Student: The target is an acyl-CoA thioesterase from Halobacteriales, possibly just one domain of it, and the binder is an 87-residue minibinder.

Target: MSADTYTYTIDVRFRDLDPRSHANHAVYISYCEQAKAALFEEVLTVSLADAPTVVRSLDIEYERAVTLGDRIEVAIGVGHLGRTSYALEYDLGVEDERVATARTMSVRLDSEGTPEPLPDSWRERLGPYHDEA

Starting binder: GERERRERLRKLLQIMYDILEEAIESDEEPNEDDRMEVVFLFEQLRPYLPPDQAARLEELISRFEEGDDEAVEGMAEEIAAILEEAQ

In silico complex, binder last:
């Protein structure tokens, strides 16, 4: 049984574009963060602002430019569920054409900034999106 | 304070130990994500450790990063010893 994928749609904004009318490479990361925030709200039922985590690493591959009028579909899967960490895998597409892929590795922190185990509720709710489901 | 510092050290050691013991008991080989999590925990631990303990763990971490999964048992043994000393 393949894992579920969480999807979120973003409209490219004029402010996202550089003078050549293409989205700046850093903006793709902002799209991933918007989709992650939506996943947290919908799947984990928490605000990303209230979930103390830190992104440990980010890998991103840019495949196609994105311009005004494009509607980006961000597909999120879970690549790893560790004791204190989790990895999210992002596939960004426009009209079924891939424009970028990304992967983040994040660590959950306590209120003092120390790594702490993921709650059981996170494991249960993210499990269906894990690639070993 | 010093009490809070030691408590944080113990918590980090326990988390790392639990990860390593789970890896030892698992039929699955550690993947790159497992290695990254262990490396990150060591980075958080390093400032709390005496130089000799840090050096021994750093050597084992380096082997683990290079794919030497037998380093897992060595790391678990070192962490266990530190936990006993911290008590």

Where do they meet?

Tutor: The binder's first two helices cover target strands bearing V54, R56, H80, S85, R103, M105 and V107, plus loops at G82–T84 and L109–P117. All structures and binding effects here are computed, with none measured.

Student: The first candidate makes binder mutations I15T, E37Y, F40W and E43Y. On the target, I15 touches P117, E37 hydrogen-bonds to R83–S85, F40 contacts R56, V107 and P115, and E43 pairs with R56. Does this hurt binding?

Tutor: Yes, predicted binding suffers badly, and no reliable pose emerges. Several polar bonds are lost, but the blame can't be divided.

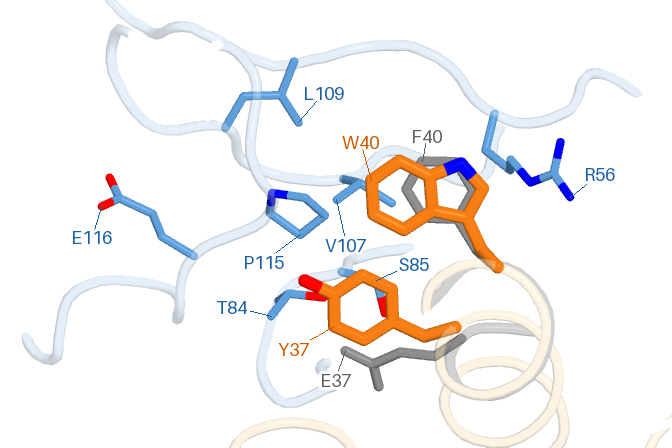
E37Y and F40W overlaid on the earlier pose near target R56, T84, S85 and P115, with old side chains gray, new ones orange and target residues blue. Throughout, dashed lines are the polar contacts of just the one model drawn; the text counts only contacts that most of the models share.

Student: Take I15N, replacing the isoleucine against target P117. Better binder, worse or equivalent?

Tutor: Worse, by prediction. Asparagine touches target T84 and hydrogen-bonds to P115's backbone, which apparently doesn't repay the lost nonpolar contact with P117.

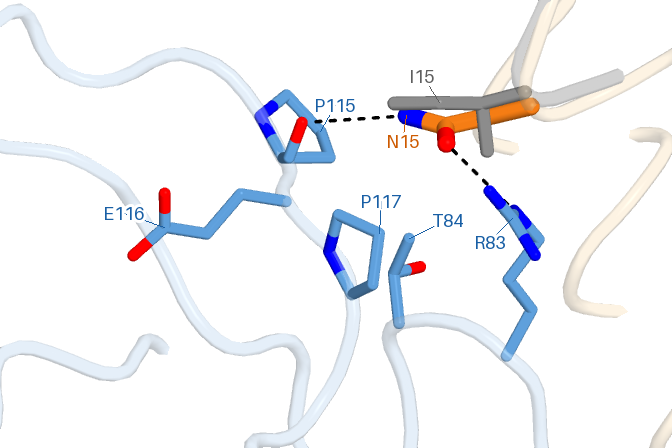
I15N near target T84, P115 and P117.

Student: Do L12V, E37F, F40Y and Q44N give a stronger partner? L12 touches target T114 and P115, E37 bonds to R83–S85, and F40 and Q44 both meet P115.

Tutor: No, a far weaker one is predicted, with no dependable pose. Phenylalanine cannot make E37's hydrogen bonds, one possible cause.

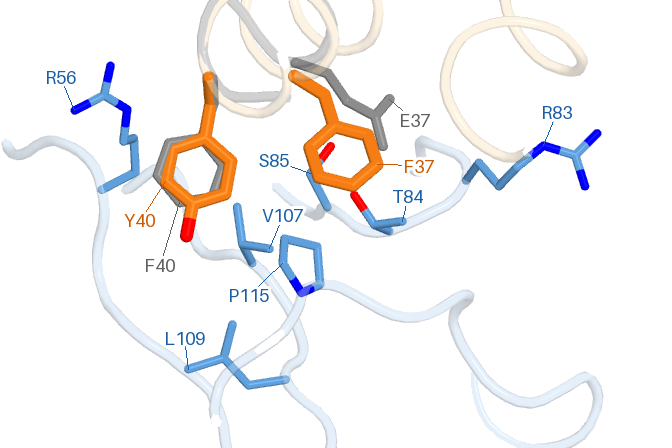
E37F and F40Y overlaid on the earlier pose near target R56, T84, S85 and P115.

Student: Where does L12A land, trimming the leucine against target T114 and P115?

Tutor: Below the baseline in predicted binding, and its placement is uncertain. Alanine is probably too short to reach that loop.

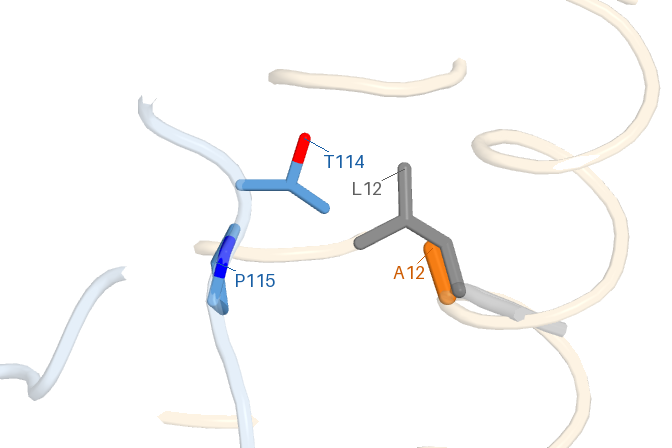
L12A overlaid on the earlier pose beside target T114 and P115.

Student: Explain what K11R, F40N, E43R and Q44K do. K11 pairs with target D110, E43 with R56, and F40 and Q44 touch P115.

Tutor: They severely impair predicted binding, leaving no trustworthy pose. Losing the ring and putting positive charge beside target R56 could both contribute.

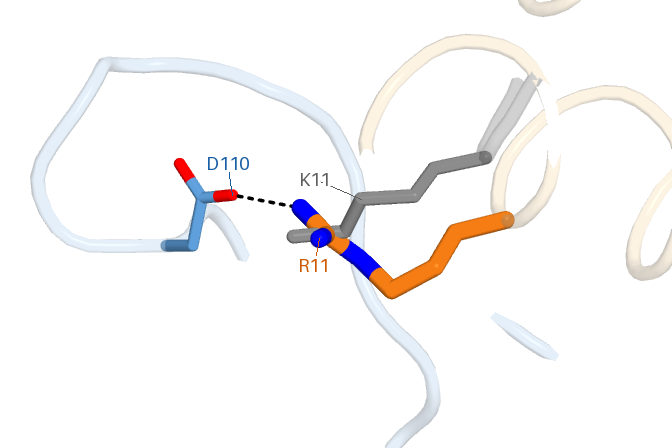
K11R beside target D110.

Student: Does Q44N alone hurt binding? The glutamine rests on target P115.

Tutor: No, it is predicted to help, and becomes the baseline. Asparagine keeps that contact, while binder F40 gains target V54 and binder L12 loses P115. Perhaps the shorter side chain lets the second helix settle better.

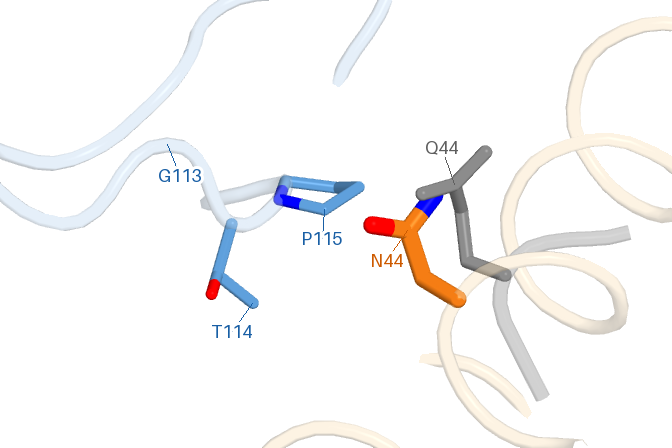
Q44N near target G113, T114 and P115.

Student: Evaluate R8K, L20A, N31S and F40Y. R8 pairs with target E112, L20 has no steady partner, N31 grazes H80, and F40 covers V54, R56, V107 and P115.

Tutor: About equivalent in the predictions, so the baseline stays. Lysine keeps the salt bridge and adds target T114, while tyrosine keeps the ring's partners. The modest extra contact brings no clear benefit.

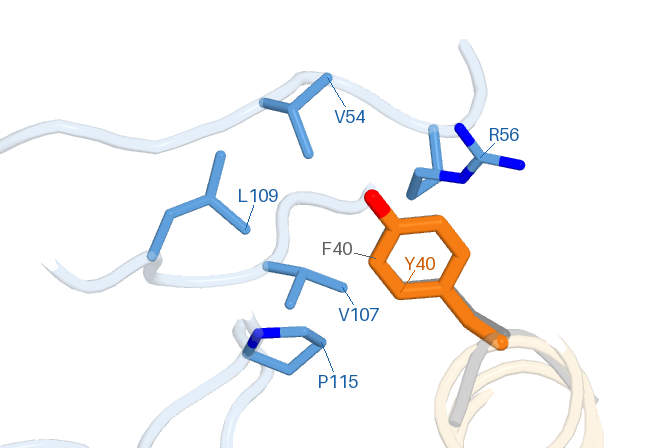
F40Y among target V54, R56, V107 and P115.

Student: Do D18E, I19S, E37D and F40M make a stronger partner? D18 and I19 touch target R83, E37 bonds to R83–S85, and F40 spans V54, R56, V107 and P115.

Tutor: No, a much weaker one is expected. E18 and S19 form polar bonds with target R83, but D37 bonds only to S85, and M40 loses V54 and P115. Aspartate likely lacks glutamate's reach.

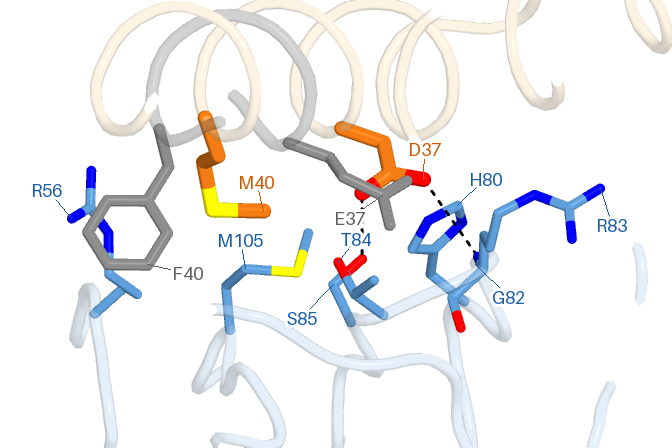
E37D and F40M near target R56, T84 and S85.

Student: Where do R8K, N31S, M36I and A86M land? R8 pairs with target E112, N31 brushes H80, M36 touches M105, and binder A86 has no steady contact.

Tutor: Above the baseline in predicted binding, so all four carry forward. I36 adds target R56, K8 adds T114, and binder L12 and I15 gain contacts, though K11 loses its salt bridges. R8K and N31S were in a neutral set earlier, so M36I is plausible but unproven.

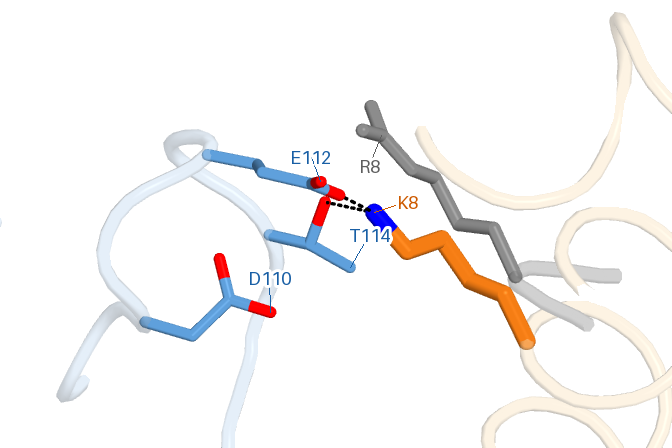
R8K near target D110, E112 and T114.

Student: What does F40Y alone do, where the ring meets target V54, R56, V107 and P115?

Tutor: It leaves predicted binding essentially unchanged and isn't kept. The contacts persist, suggesting the hydroxyl adds little.

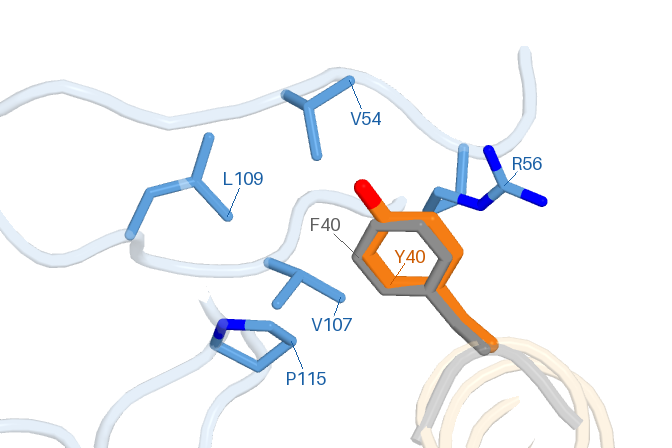
F40Y beside target V54, R56, V107 and P115.

Student: Does F40Y with L41V, Q53H and I61V hurt binding? F40 has those same partners, L41 touches target P115, and binder Q53 and I61 lack steady contacts.

Tutor: No, the set is predicted to help and becomes the baseline. Y40 and V41 keep their partners, and binder K11 regains target D110, while L12 and I15 shed some contacts. That doesn't clearly explain the gain.

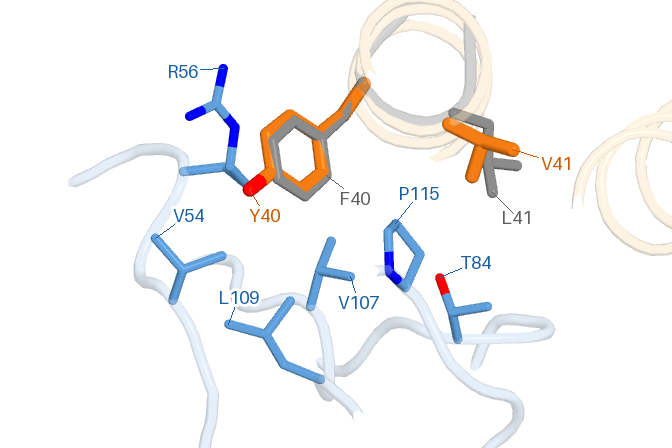
F40Y and L41V near target V54, R56, V107 and P115.

Student: Evaluate E37Y alone. The glutamate hydrogen-bonds to the target's R83–S85 backbone and to T84 and S85.

Tutor: A far worse binder by prediction, with no credible pose. A carboxylate can accept several hydrogen bonds from this loop, which a bulky phenol presumably cannot match.

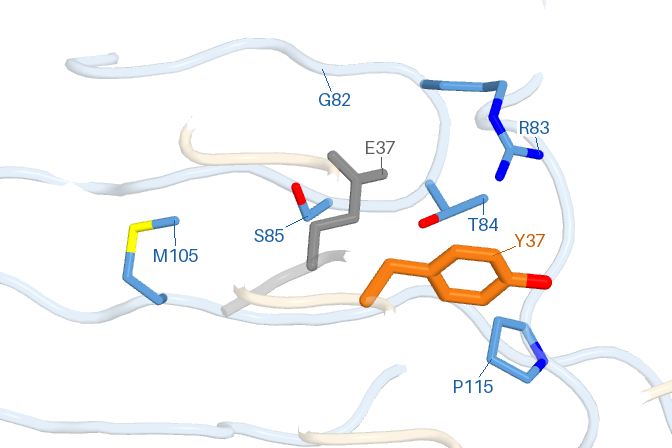
E37Y near target G82, R83, T84 and S85.

Student: Do I15L, D18E, I19W and D33Y yield a stronger partner? I15 touches target P117, D18 and I19 touch R83, and D33 pairs with R103 beside H80 and M105.

Tutor: No, a far weaker one is predicted, although L15 and Y33 touch more residues and E18 pairs with target R83. The R103 salt bridge becomes a hydrogen bond, and binder E37 loses S85's backbone. Added bulk may disturb these polar anchors.

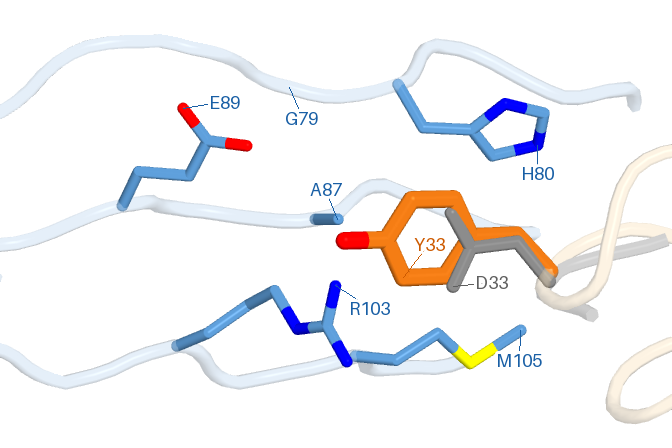
D33Y near target H80, A87, R103 and M105.

Student: Where do I19L, D33T, E37D and Y40F land? I19 meets target R83, D33 pairs with R103, E37 grips R83–S85, and Y40 lies across V54, R56, V107 and P115.

Tutor: Far below the baseline in the predictions, without a settled pose. Phenylalanine served earlier, so the altered acids are likelier causes.

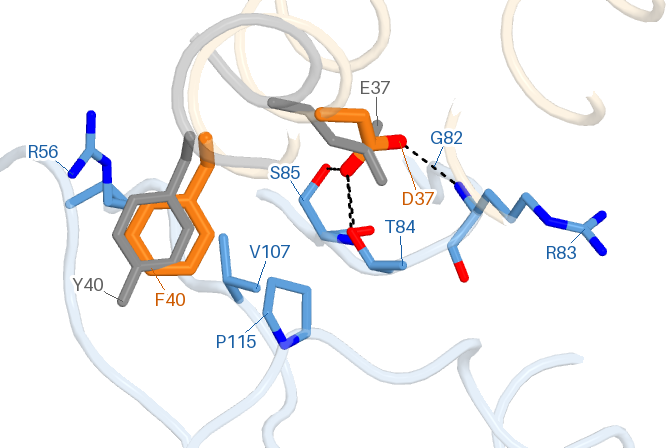
E37D and Y40F near target R56, T84, S85 and V107.

Student: Explain what E4K, K8L, K11A and D18S do. E4 sits near like-charged target E112, K8 pairs with E112, K11 with D110, and D18 touches R83.

Tutor: They sharply impair predicted binding. K4 takes over target E112 and L8 touches T114, but A11 loses D110 and S18 hardly reaches R83. One new salt bridge seemingly can't cover those losses.

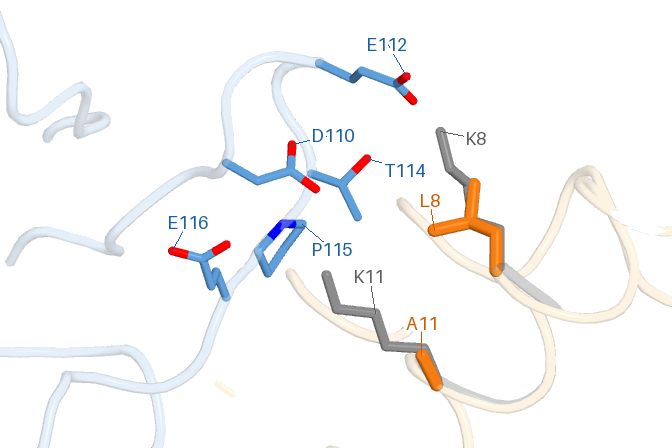
K8L and K11A near target D110, E112 and T114.

Student: Do D18E, E22I, D33H and E37P hurt binding? D18 touches target R83, E22 skims it, D33 pairs with R103, and E37 bonds to R83–S85.

Tutor: Yes, greatly, according to the prediction, and the pose is unresolved. Both anchoring acids go, and proline may also distort the helix.

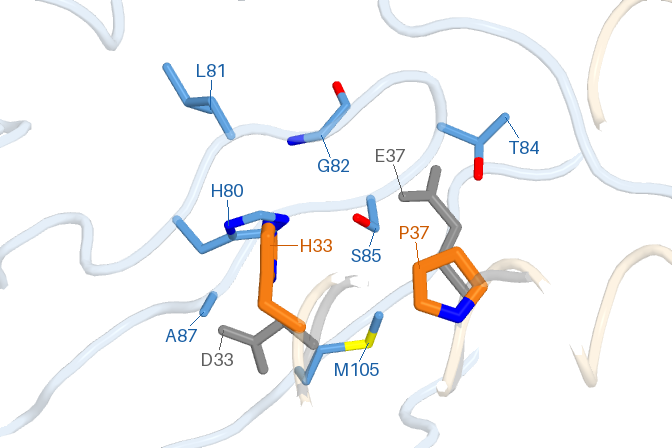
E37P and D33H overlaid on the earlier pose near target H80, T84 and S85.

Student: Evaluate E4A, E22L, S31A and N44Y. E4 lies near target E112, E22 and S31 graze R83 and H80 respectively, and N44 touches P115.

Tutor: Much worse in predicted binding. Y44 adds target T114 and binder D34 bonds to H80, but K11 loses D110 and D18 loses R83. The large ring may shift the binder, though it isn't tested alone.

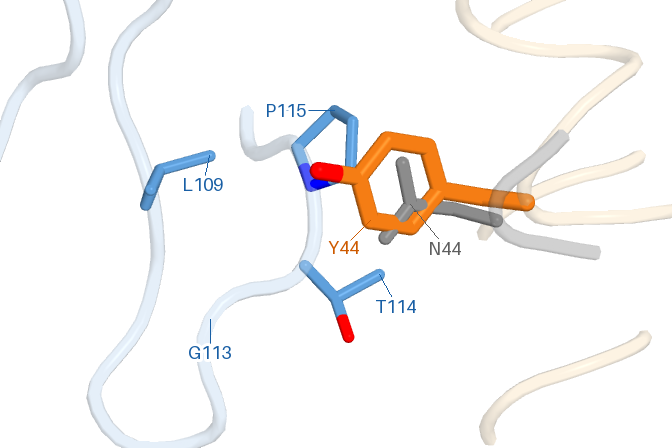
N44Y near target G113, T114 and P115.

Student: Does E32R give a stronger partner? E32 has no steady target contact.

Tutor: No, an equivalent one is predicted, so it isn't kept. Arginine forms a salt bridge with target D59, perhaps too exposed to water to add much.

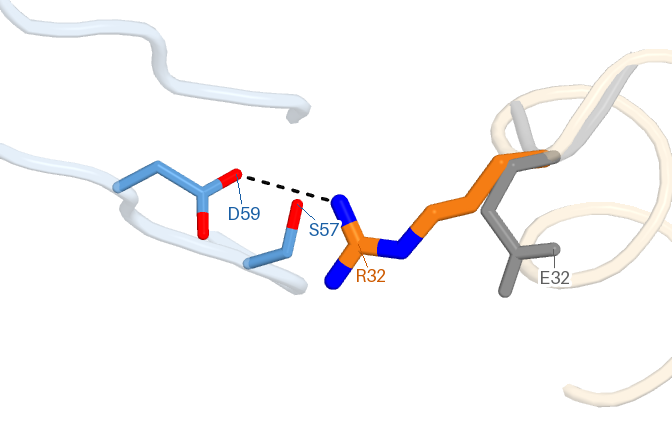
E32R near target S57 and D59.

Student: Which design is best overall?

Tutor: The one carrying R8K, N31S, M36I, F40Y, L41V, N44 from Q44N, Q53H, I61V and A86M. Its predicted binding is far better than the start's, with a confidently modelled interface.

Final binder: GERERREKLRKLLQIMYDILEEAIESDEEPSEDDRIEVVYVFENLRPYLPPDHAARLEELVSRFEEGDDEAVEGMAEEIAAILEEMQ

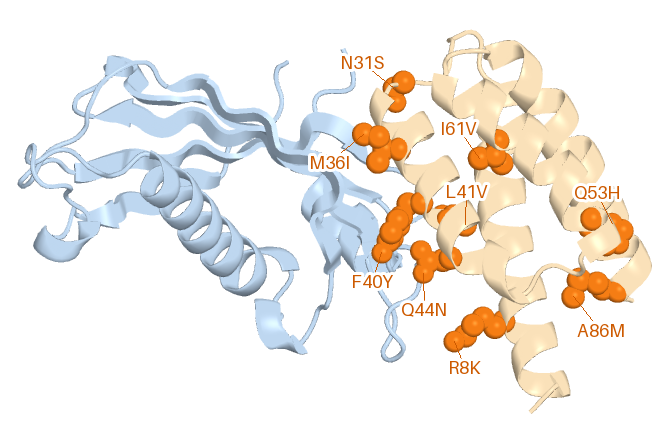
The final complex, with the target pale blue, the binder pale orange and side chains differing from the start as orange spheres.

Student: So what does this target want from a binder?

Tutor: The predictions most clearly favor glutamate at binder position 37, bonding to target R83–S85; every candidate replacing it fares far worse. They favor leucine at 12 and isoleucine at 15 against the target's prolines, phenylalanine or tyrosine at 40 over V54, R56, V107 and P115, and asparagine over glutamine at 44.

Evidence from combined mutations also supports aspartate at 33 for target R103, positive charges at 8 and 11 for E112 and D110, isoleucine at 36 against M105, valine at 41 against P115, and D18 and I19 beside R83.

Avoid replacing E37, trimming L12 to alanine or making position 15 polar, and be wary of large rings at 33 and 44. Extra contacts or salt bridges do not by themselves mean better predicted binding.